# Nanobody mutations at an interface with D-aminoacyl-tRNA deacylase

The target is D-aminoacyl-tRNA deacylase from Euphyllophyta.

Target sequence: MRAVVQRVLSASVEVEGRIVSEIGAGILVLVGIHDSDVEADADYICRKVLNMRLFPNEQSGKAWDHSVMQRKFGVLLVSQFTLYGILKGNKPDFHAAMSPDQAKTFYALLVEKFRESYAADLVKGNAKTWF

Starting nanobody, numbered sequentially along the chain: QVQLQESGGGLVQAGGSLRLSCAASGRTDSIQTMGWFRQAPGKEREFVATILLSIGITYYTDSVKGRFTISRDNAKNTVYLQMNSLKPDDTAVYYCAARRGAVIGPMRIGRVDYWGQGTQVTVSS

In silico complex, binder last:
Amino acid sequence: MRAVVQRVLSASVEVEGRIVSEIGAGILVLVGIHDSDVEADADYICRKVLNMRLFPNEQSGKAWDHSVMQRKFGVLLVSQFTLYGILKGNKPDFHAAMSPDQAKTFYALLVEKFRESYAADLVKGNAKTWF
Amino acid sequence: QVQLQESGGGLVQAGGSLRLSCAASGRTDSIQTMGWFRQAPGKEREFVATILLSIGITYYTDSVKGRFTISRDNAKNTVYLQMNSLKPDDTAVYYCAARRGAVIGPMRIGRVDYWGQGTQVTVSS
Repeated sequence: MRAVVQRVLSASVEVEGRIVSEIGAGILVLVGIHDSDVEADADYICRKVLNMRLFPNEQSGKAWDHSVMQRKFGVLLVSQFTLYGILKGNKPDFHAAMSPDQAKTFYALLVEKFRESYAADLVKGNAKTWF
Repeated sequence: QVQLQESGGGLVQAGGSLRLSCAASGRTDSIQTMGWFRQAPGKEREFVATILLSIGITYYTDSVKGRFTISRDNAKNTVYLQMNSLKPDDTAVYYCAARRGAVIGPMRIGRVDYWGQGTQVTVSS
């Protein structure tokens, strides 16, 4: 499992002309799911992302001091299978990525782990943020 | 404040190519998404392309897919639109757009935070 994490002032996902998920200040989390991933991998990524020191401490002025949880900011999860893209000769190969049907189920598990570990109303990532 | 300056527009024959540039200046550290819109005479301004600056994810309107490529140079705070296989229907004023938030998908016109002044692209038959 791979994650790319970015601080945002806001983030949104648009599908077919509609905003399907949106947060204000917080983190955008792009997740690639490997075909060998198990629940323990989801637990690990969830713990690491939620505790990552990404935000300044406004009292001390120290950069990179607070987590998203300490700031009570939003988390937007997006599944992105191209995070496991490799080249085989001149052809892209995604064989390491989990199959679409299994990955959809695994992504739902991951979203629920984030919600249980943090706050359900601050974590966005429904089935429509699946790519 | 952020200022966006487009360049690279002009007159080109059908089948030709142009590369547009958009340089961002001012408080650019808050800009997370940039893109291009265009407005043909007598038509509404329409979405062309978007790039998420952090990781380079792109989205295109259907009429330009395979012909146009948006790219970025974060060190120069600049985005580019490489326009190949140009058609007369691509004739428009092209506007650079920037947003302080991250967008996965097409950028909505009503949610653009900063606009450039536009650059004219004219494709002759």

All structures and binding effects described here are predicted by computation rather than measured.

## 1. R100→D/G105→N

The mutant R100→D/G105→N is predicted to diminish binding sharply, so the parent sequence stays. In the parent, CDR3 residues R100 and G105 only graze target L9 and E14, respectively, while the mutant has no reliable docked structure. Such faint contacts do not explain the loss, though charge reversal or reduced loop flexibility might.

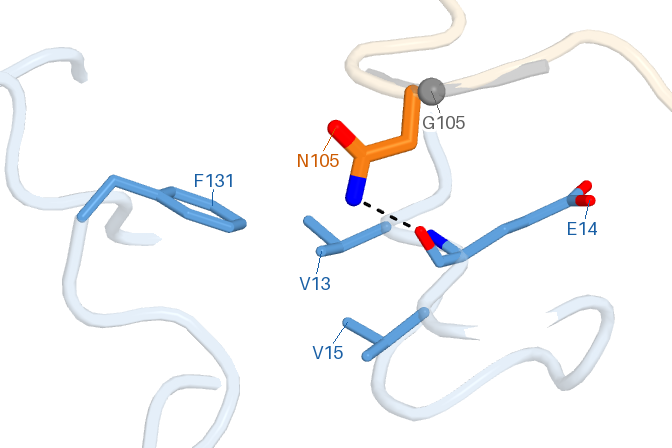
G105→N near target V13, E14 and F131, with the old side chain gray, the new one orange and target residues blue. In every panel, a dashed line is a polar contact in that particular model; the text counts only contacts that most of the models share.

## 2. Q32→E/P106→R

Q32→E/P106→R is expected to leave binding about the same and is not retained. In CDR1, Q32 hydrogen-bonds to the backbone of target R7 and packs against V8, whereas E32, lacking the amide donor, only brushes them. In CDR3, packing at position 106 shifts from target E14 to G17.

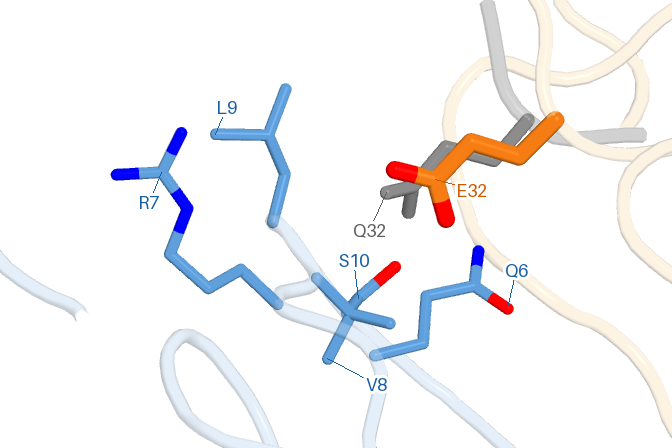
Q32→E beside target Q6, R7 and V8.

## 3. Q32→D/I104→N

Q32→D/I104→N is expected to hurt greatly and is discarded, with no dependable placement on the target. The parent's I104, in CDR3, forms backbone hydrogen bonds with target strand residues S12 and E14 and packs against V13 and F131. Polar asparagine probably suits those hydrophobic neighbors poorly, while D32 cannot donate glutamine's side-chain hydrogen bond.

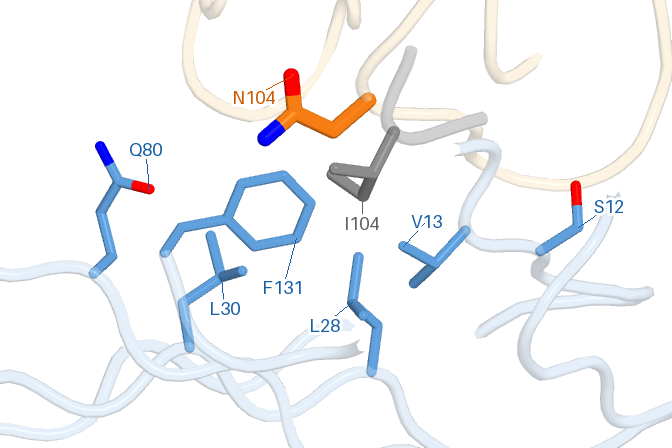
I104→N overlaid on the parent's pose, near target V13, L28 and F131.

## 4. G101→Y/R108→P

With G101→Y/R108→P, predicted binding falls steeply, and the parent stands. In CDR3, G101 lightly touches target S10, while R108 lies against target E14 and I19 and hydrogen-bonds to the G17 backbone. The mutant's position is uncertain; either tyrosine's bulk or proline's short, rigid ring could disturb the loop.

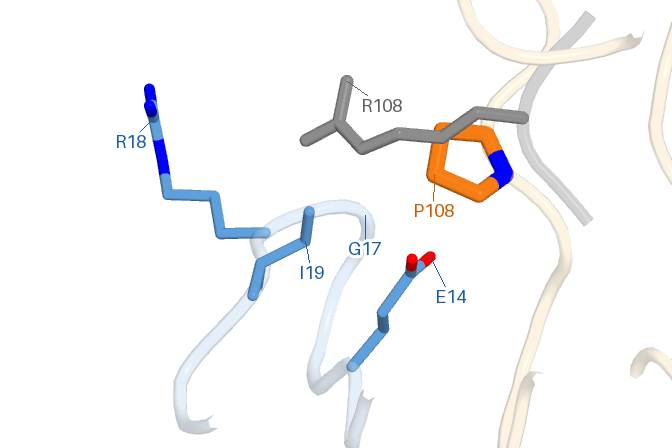
R108→P near target E14, G17 and I19.

## 5. I55→L/A102→K

I55→L/A102→K is predicted to diminish binding severely and is dropped, with no convincing complex emerging. The parent's I55, in CDR2, packs against target L30. Its A102, in CDR3, pairs backbone to backbone with target S10 and S12 and rests on A11. A long, charged lysine in this close fit is a likelier culprit than the conservative CDR2 mutation.

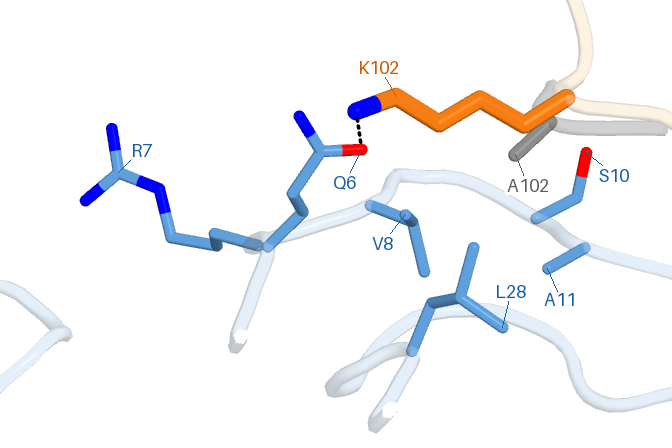
A102→K among target V8, A11 and L28.

## 6. L52→F/G101→A

A large loss of binding is expected from L52→F/G101→A, so the parent is kept. L52, in CDR2, makes only marginal contact with target Q6 and L28, as G101 does with target S10. These contacts do not explain why the mutant cannot be placed reliably, although both mutations add bulk.

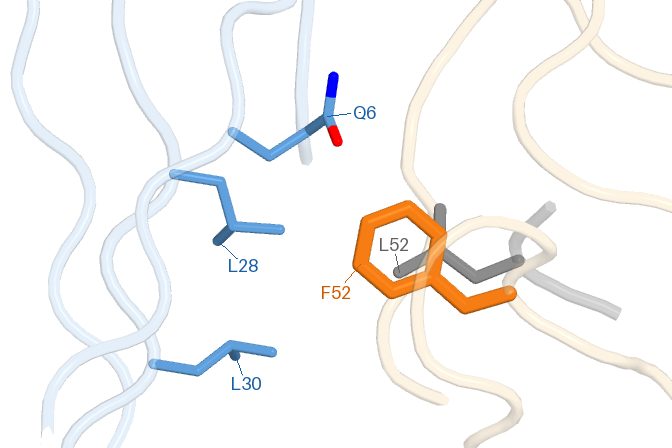
L52→F near target Q6, L28 and L30.

## 7. S54→G/A102→L

S54→G/A102→L is expected to hurt substantially and is set aside. Glycine removes the CDR2 hydroxyl that can hydrogen-bond to target Q6, and leucine may be too long for the space beside target A11. Without a credible docked structure, neither explanation can be checked.

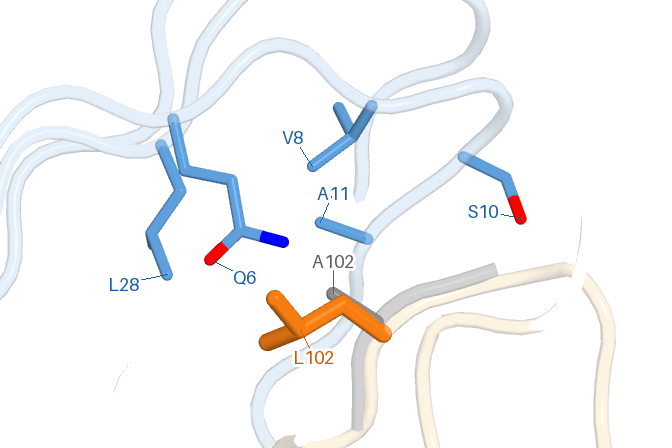
A102→L among target V8, A11 and L28.

## 8. R99→M/A102→P

Predicted binding drops markedly for R99→M/A102→P, which docks unreliably and is not adopted. The parent's R99, in CDR3, scarcely reaches target S10. Proline at 102 lacks a backbone NH, which probably disrupts the pairing that A102 makes with target S10 and S12.

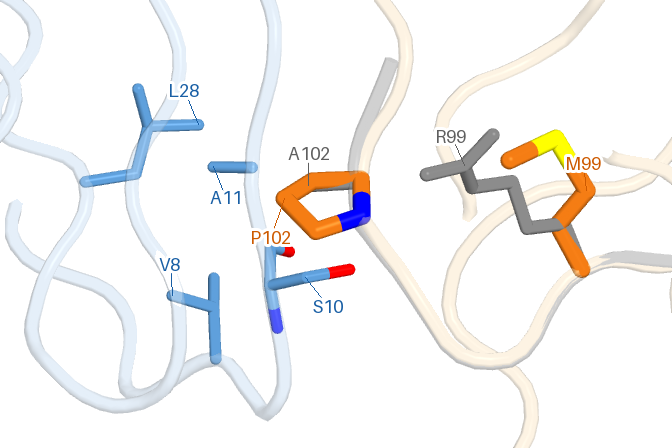
R99→M/A102→P overlaid on the parent's pose, near target V8, S10 and A11.

## 9. I55→V/G101→P

I55→V/G101→P is predicted to diminish binding greatly, leaving the parent in place. Valine shortens the side chain that meets target L30, and proline stiffens CDR3 near target S10. No clear binding arrangement emerges, possibly because the loop needs a conformation that glycine allows.

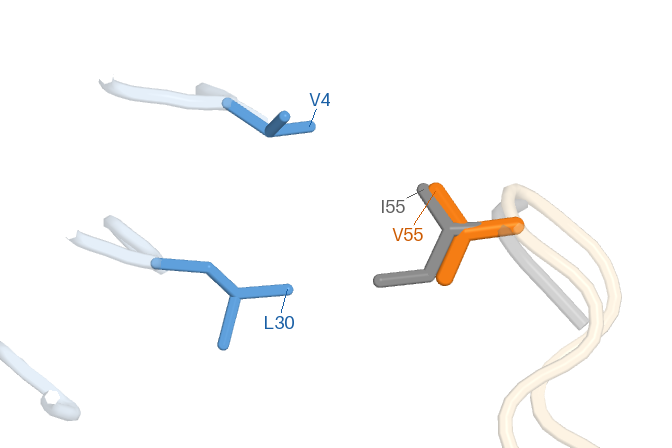
I55→V overlaid on the parent's pose, near target V4 and L30.

## 10. S30→M/V103→P

The mutant S30→M/V103→P is expected to hurt badly and is not pursued; its placement is unresolved. S30, in CDR1, has no consistent target contact, and V103, in CDR3, only skims target S12. However, V103 lies between the strand-pairing residues A102 and I104, where proline could distort the backbone.

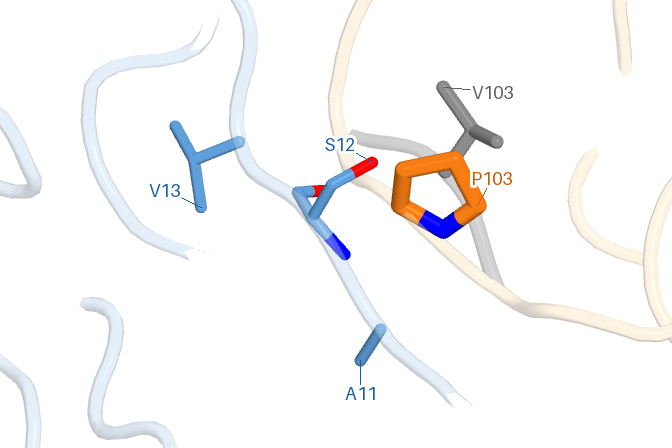
V103→P overlaid on the parent's pose, beside target A11, S12 and V13.

## 11. A102→V/I104→L

For A102→V/I104→L, predicted binding is essentially unchanged, and the parent remains. Both positions keep their backbone bonds and packing. V102 additionally reaches target V8 and L28, L104 reaches target V78, and the nanobody's R99 gains a hydrogen bond to target S10. Modest hydrophobic replacements appear to fit, although the added contacts bring no clear benefit.

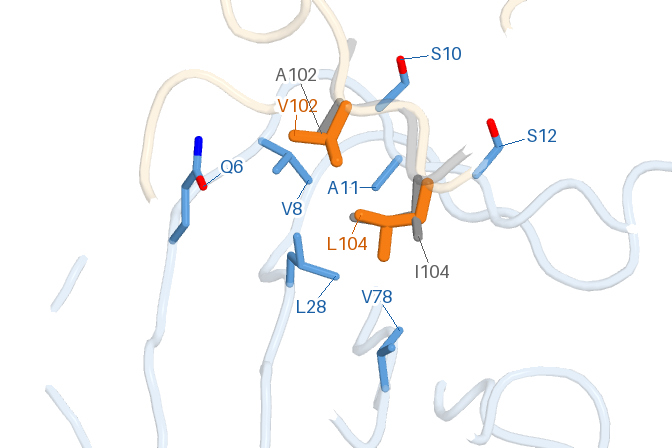
A102→V/I104→L near target V8, A11, L28 and V78.

## 12. G101→S/I104→P

G101→S/I104→P is predicted to diminish binding drastically and is rejected, with no trustworthy complex. Proline removes the NH available for I104's pairing with the target strand at S12 and E14. Serine also replaces the glycine near target S10, so either mutation could be responsible.

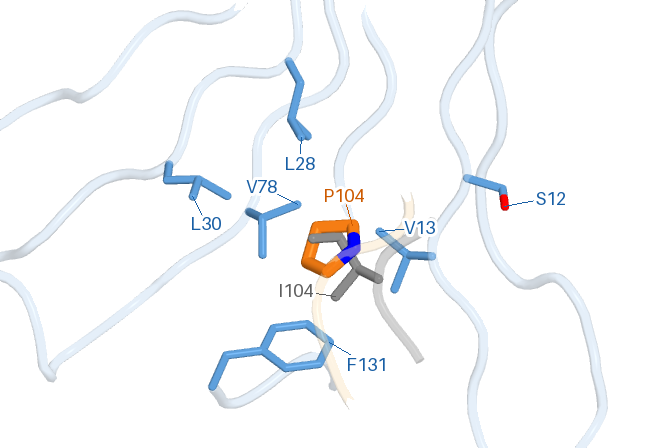
I104→P overlaid on the parent's pose, near target S12, V13 and F131.

## 13. S54→E/V103→H

S54→E/V103→H is predicted to boost binding and becomes the parent sequence. Where V103 only skimmed target S12, H103 hydrogen-bonds to it and packs against both S12 and E14. A polar ring plausibly suits this polar face of the strand. E54 packs against target Q6 in place of serine's hydrogen bond.

Elsewhere, the nanobody's I57 and I104 gain packing with target L30 and L28, respectively, while its R108 loses packing with target I19. Neither mutation can be credited alone.

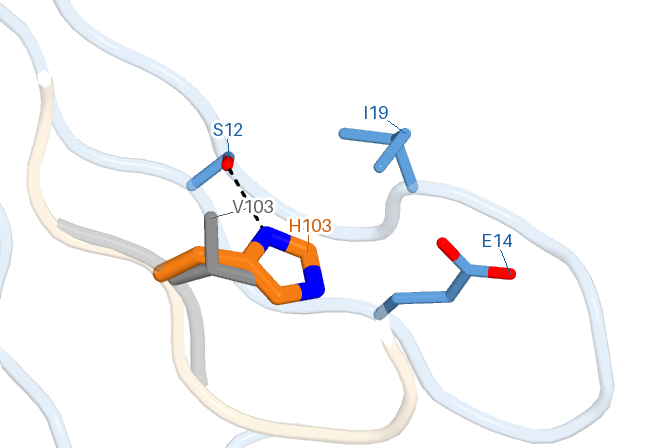
V103→H beside target S12, E14 and I19.

## 14. I55→L/P106→K

I55→L/P106→K is expected to help and is carried forward. L55 covers target V4, Q6 and L30, just as I55 does in the current parent. P106 now barely meets target E14, whereas K106 packs against it and forms a backbone hydrogen bond, perhaps enabled by the NH that proline lacks. Meanwhile, the nanobody's R108 loses its packing and salt bridge with E14.

The contacts point toward K106, without isolating its effect. Leucine's acceptability here also suggests that A102→K drives the loss in mutant 5.

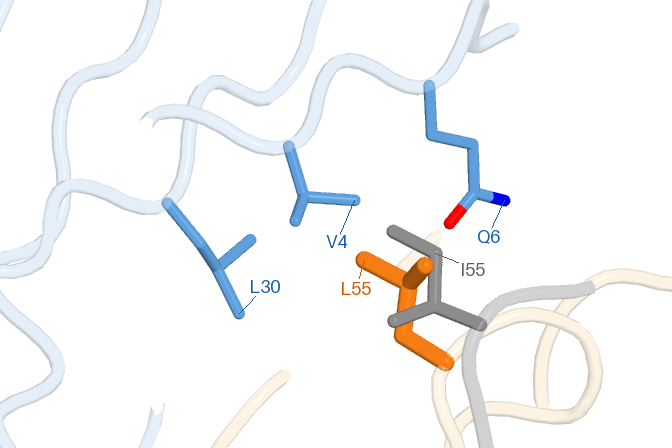
I55→L against target V4, Q6 and L30.

## 15. T58→V/R108→K

Predicted binding improves with T58→V/R108→K, and both mutations are kept. Neither threonine nor valine at CDR2 position 58 contacts the target consistently. K108 preserves the positive charge but only grazes target G17, losing arginine's hydrogen bond to that backbone. The contacts do not account for the gain.

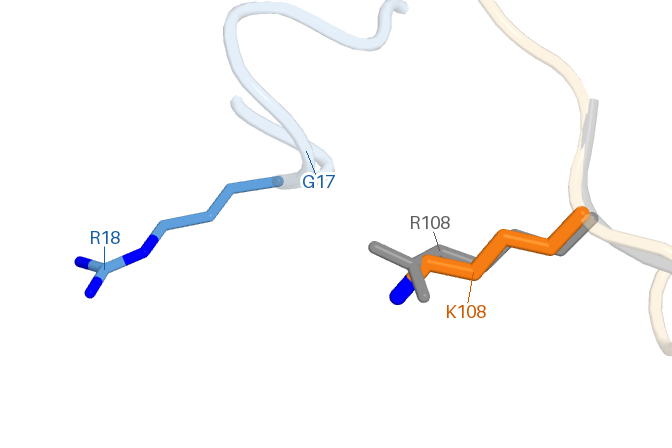
R108→K near target G17 and R18.

## Final design and target preferences

The best design overall carries S54→E/I55→L/T58→V/V103→H/P106→K/R108→K. It is predicted to bind far better than the starting nanobody, with a confidently modelled interface.

Final sequence: QVQLQESGGGLVQAGGSLRLSCAASGRTDSIQTMGWFRQAPGKEREFVATILLELGIVYYTDSVKGRFTISRDNAKNTVYLQMNSLKPDDTAVYYCAARRGAHIGKMKIGRVDYWGQGTQVTVSS

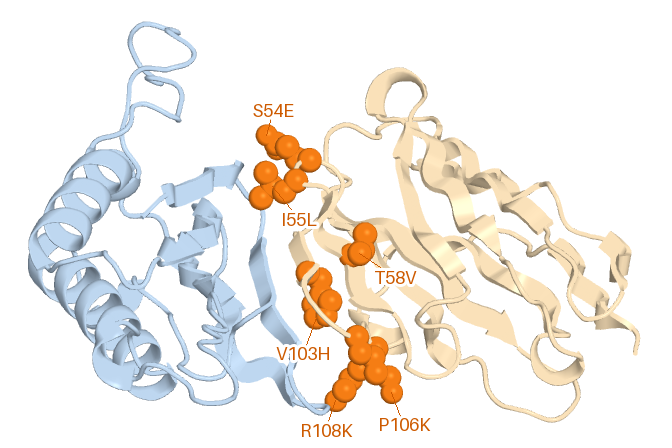
The final complex, with the target pale blue, the nanobody pale orange and mutated side chains as orange spheres.

The predictions favor a CDR3 that pairs its backbone with target S10, S12 and E14. Nanobody position 102 suits a compact hydrophobic residue, alanine or valine, against target V8 and A11, while 104 suits isoleucine or leucine. On the strand's polar face, the favored design has H103 bonding to target S12, K106 against target E14, and R111 bonding to target S12 and salt-bridging to E22.

Around this core, the nanobody's aliphatic L55 and I57 cover target L30, and its E54 rests on target Q6. Its Q32 bonds to the backbone of target R7 and L9, although glutamate appears tolerable there.

The predictions argue against proline at nanobody positions 101–104 or 108, long side chains at 102, asparagine at 104, and replacing G101. Because every mutant pairs two mutations, these preferences are inferences rather than isolated effects.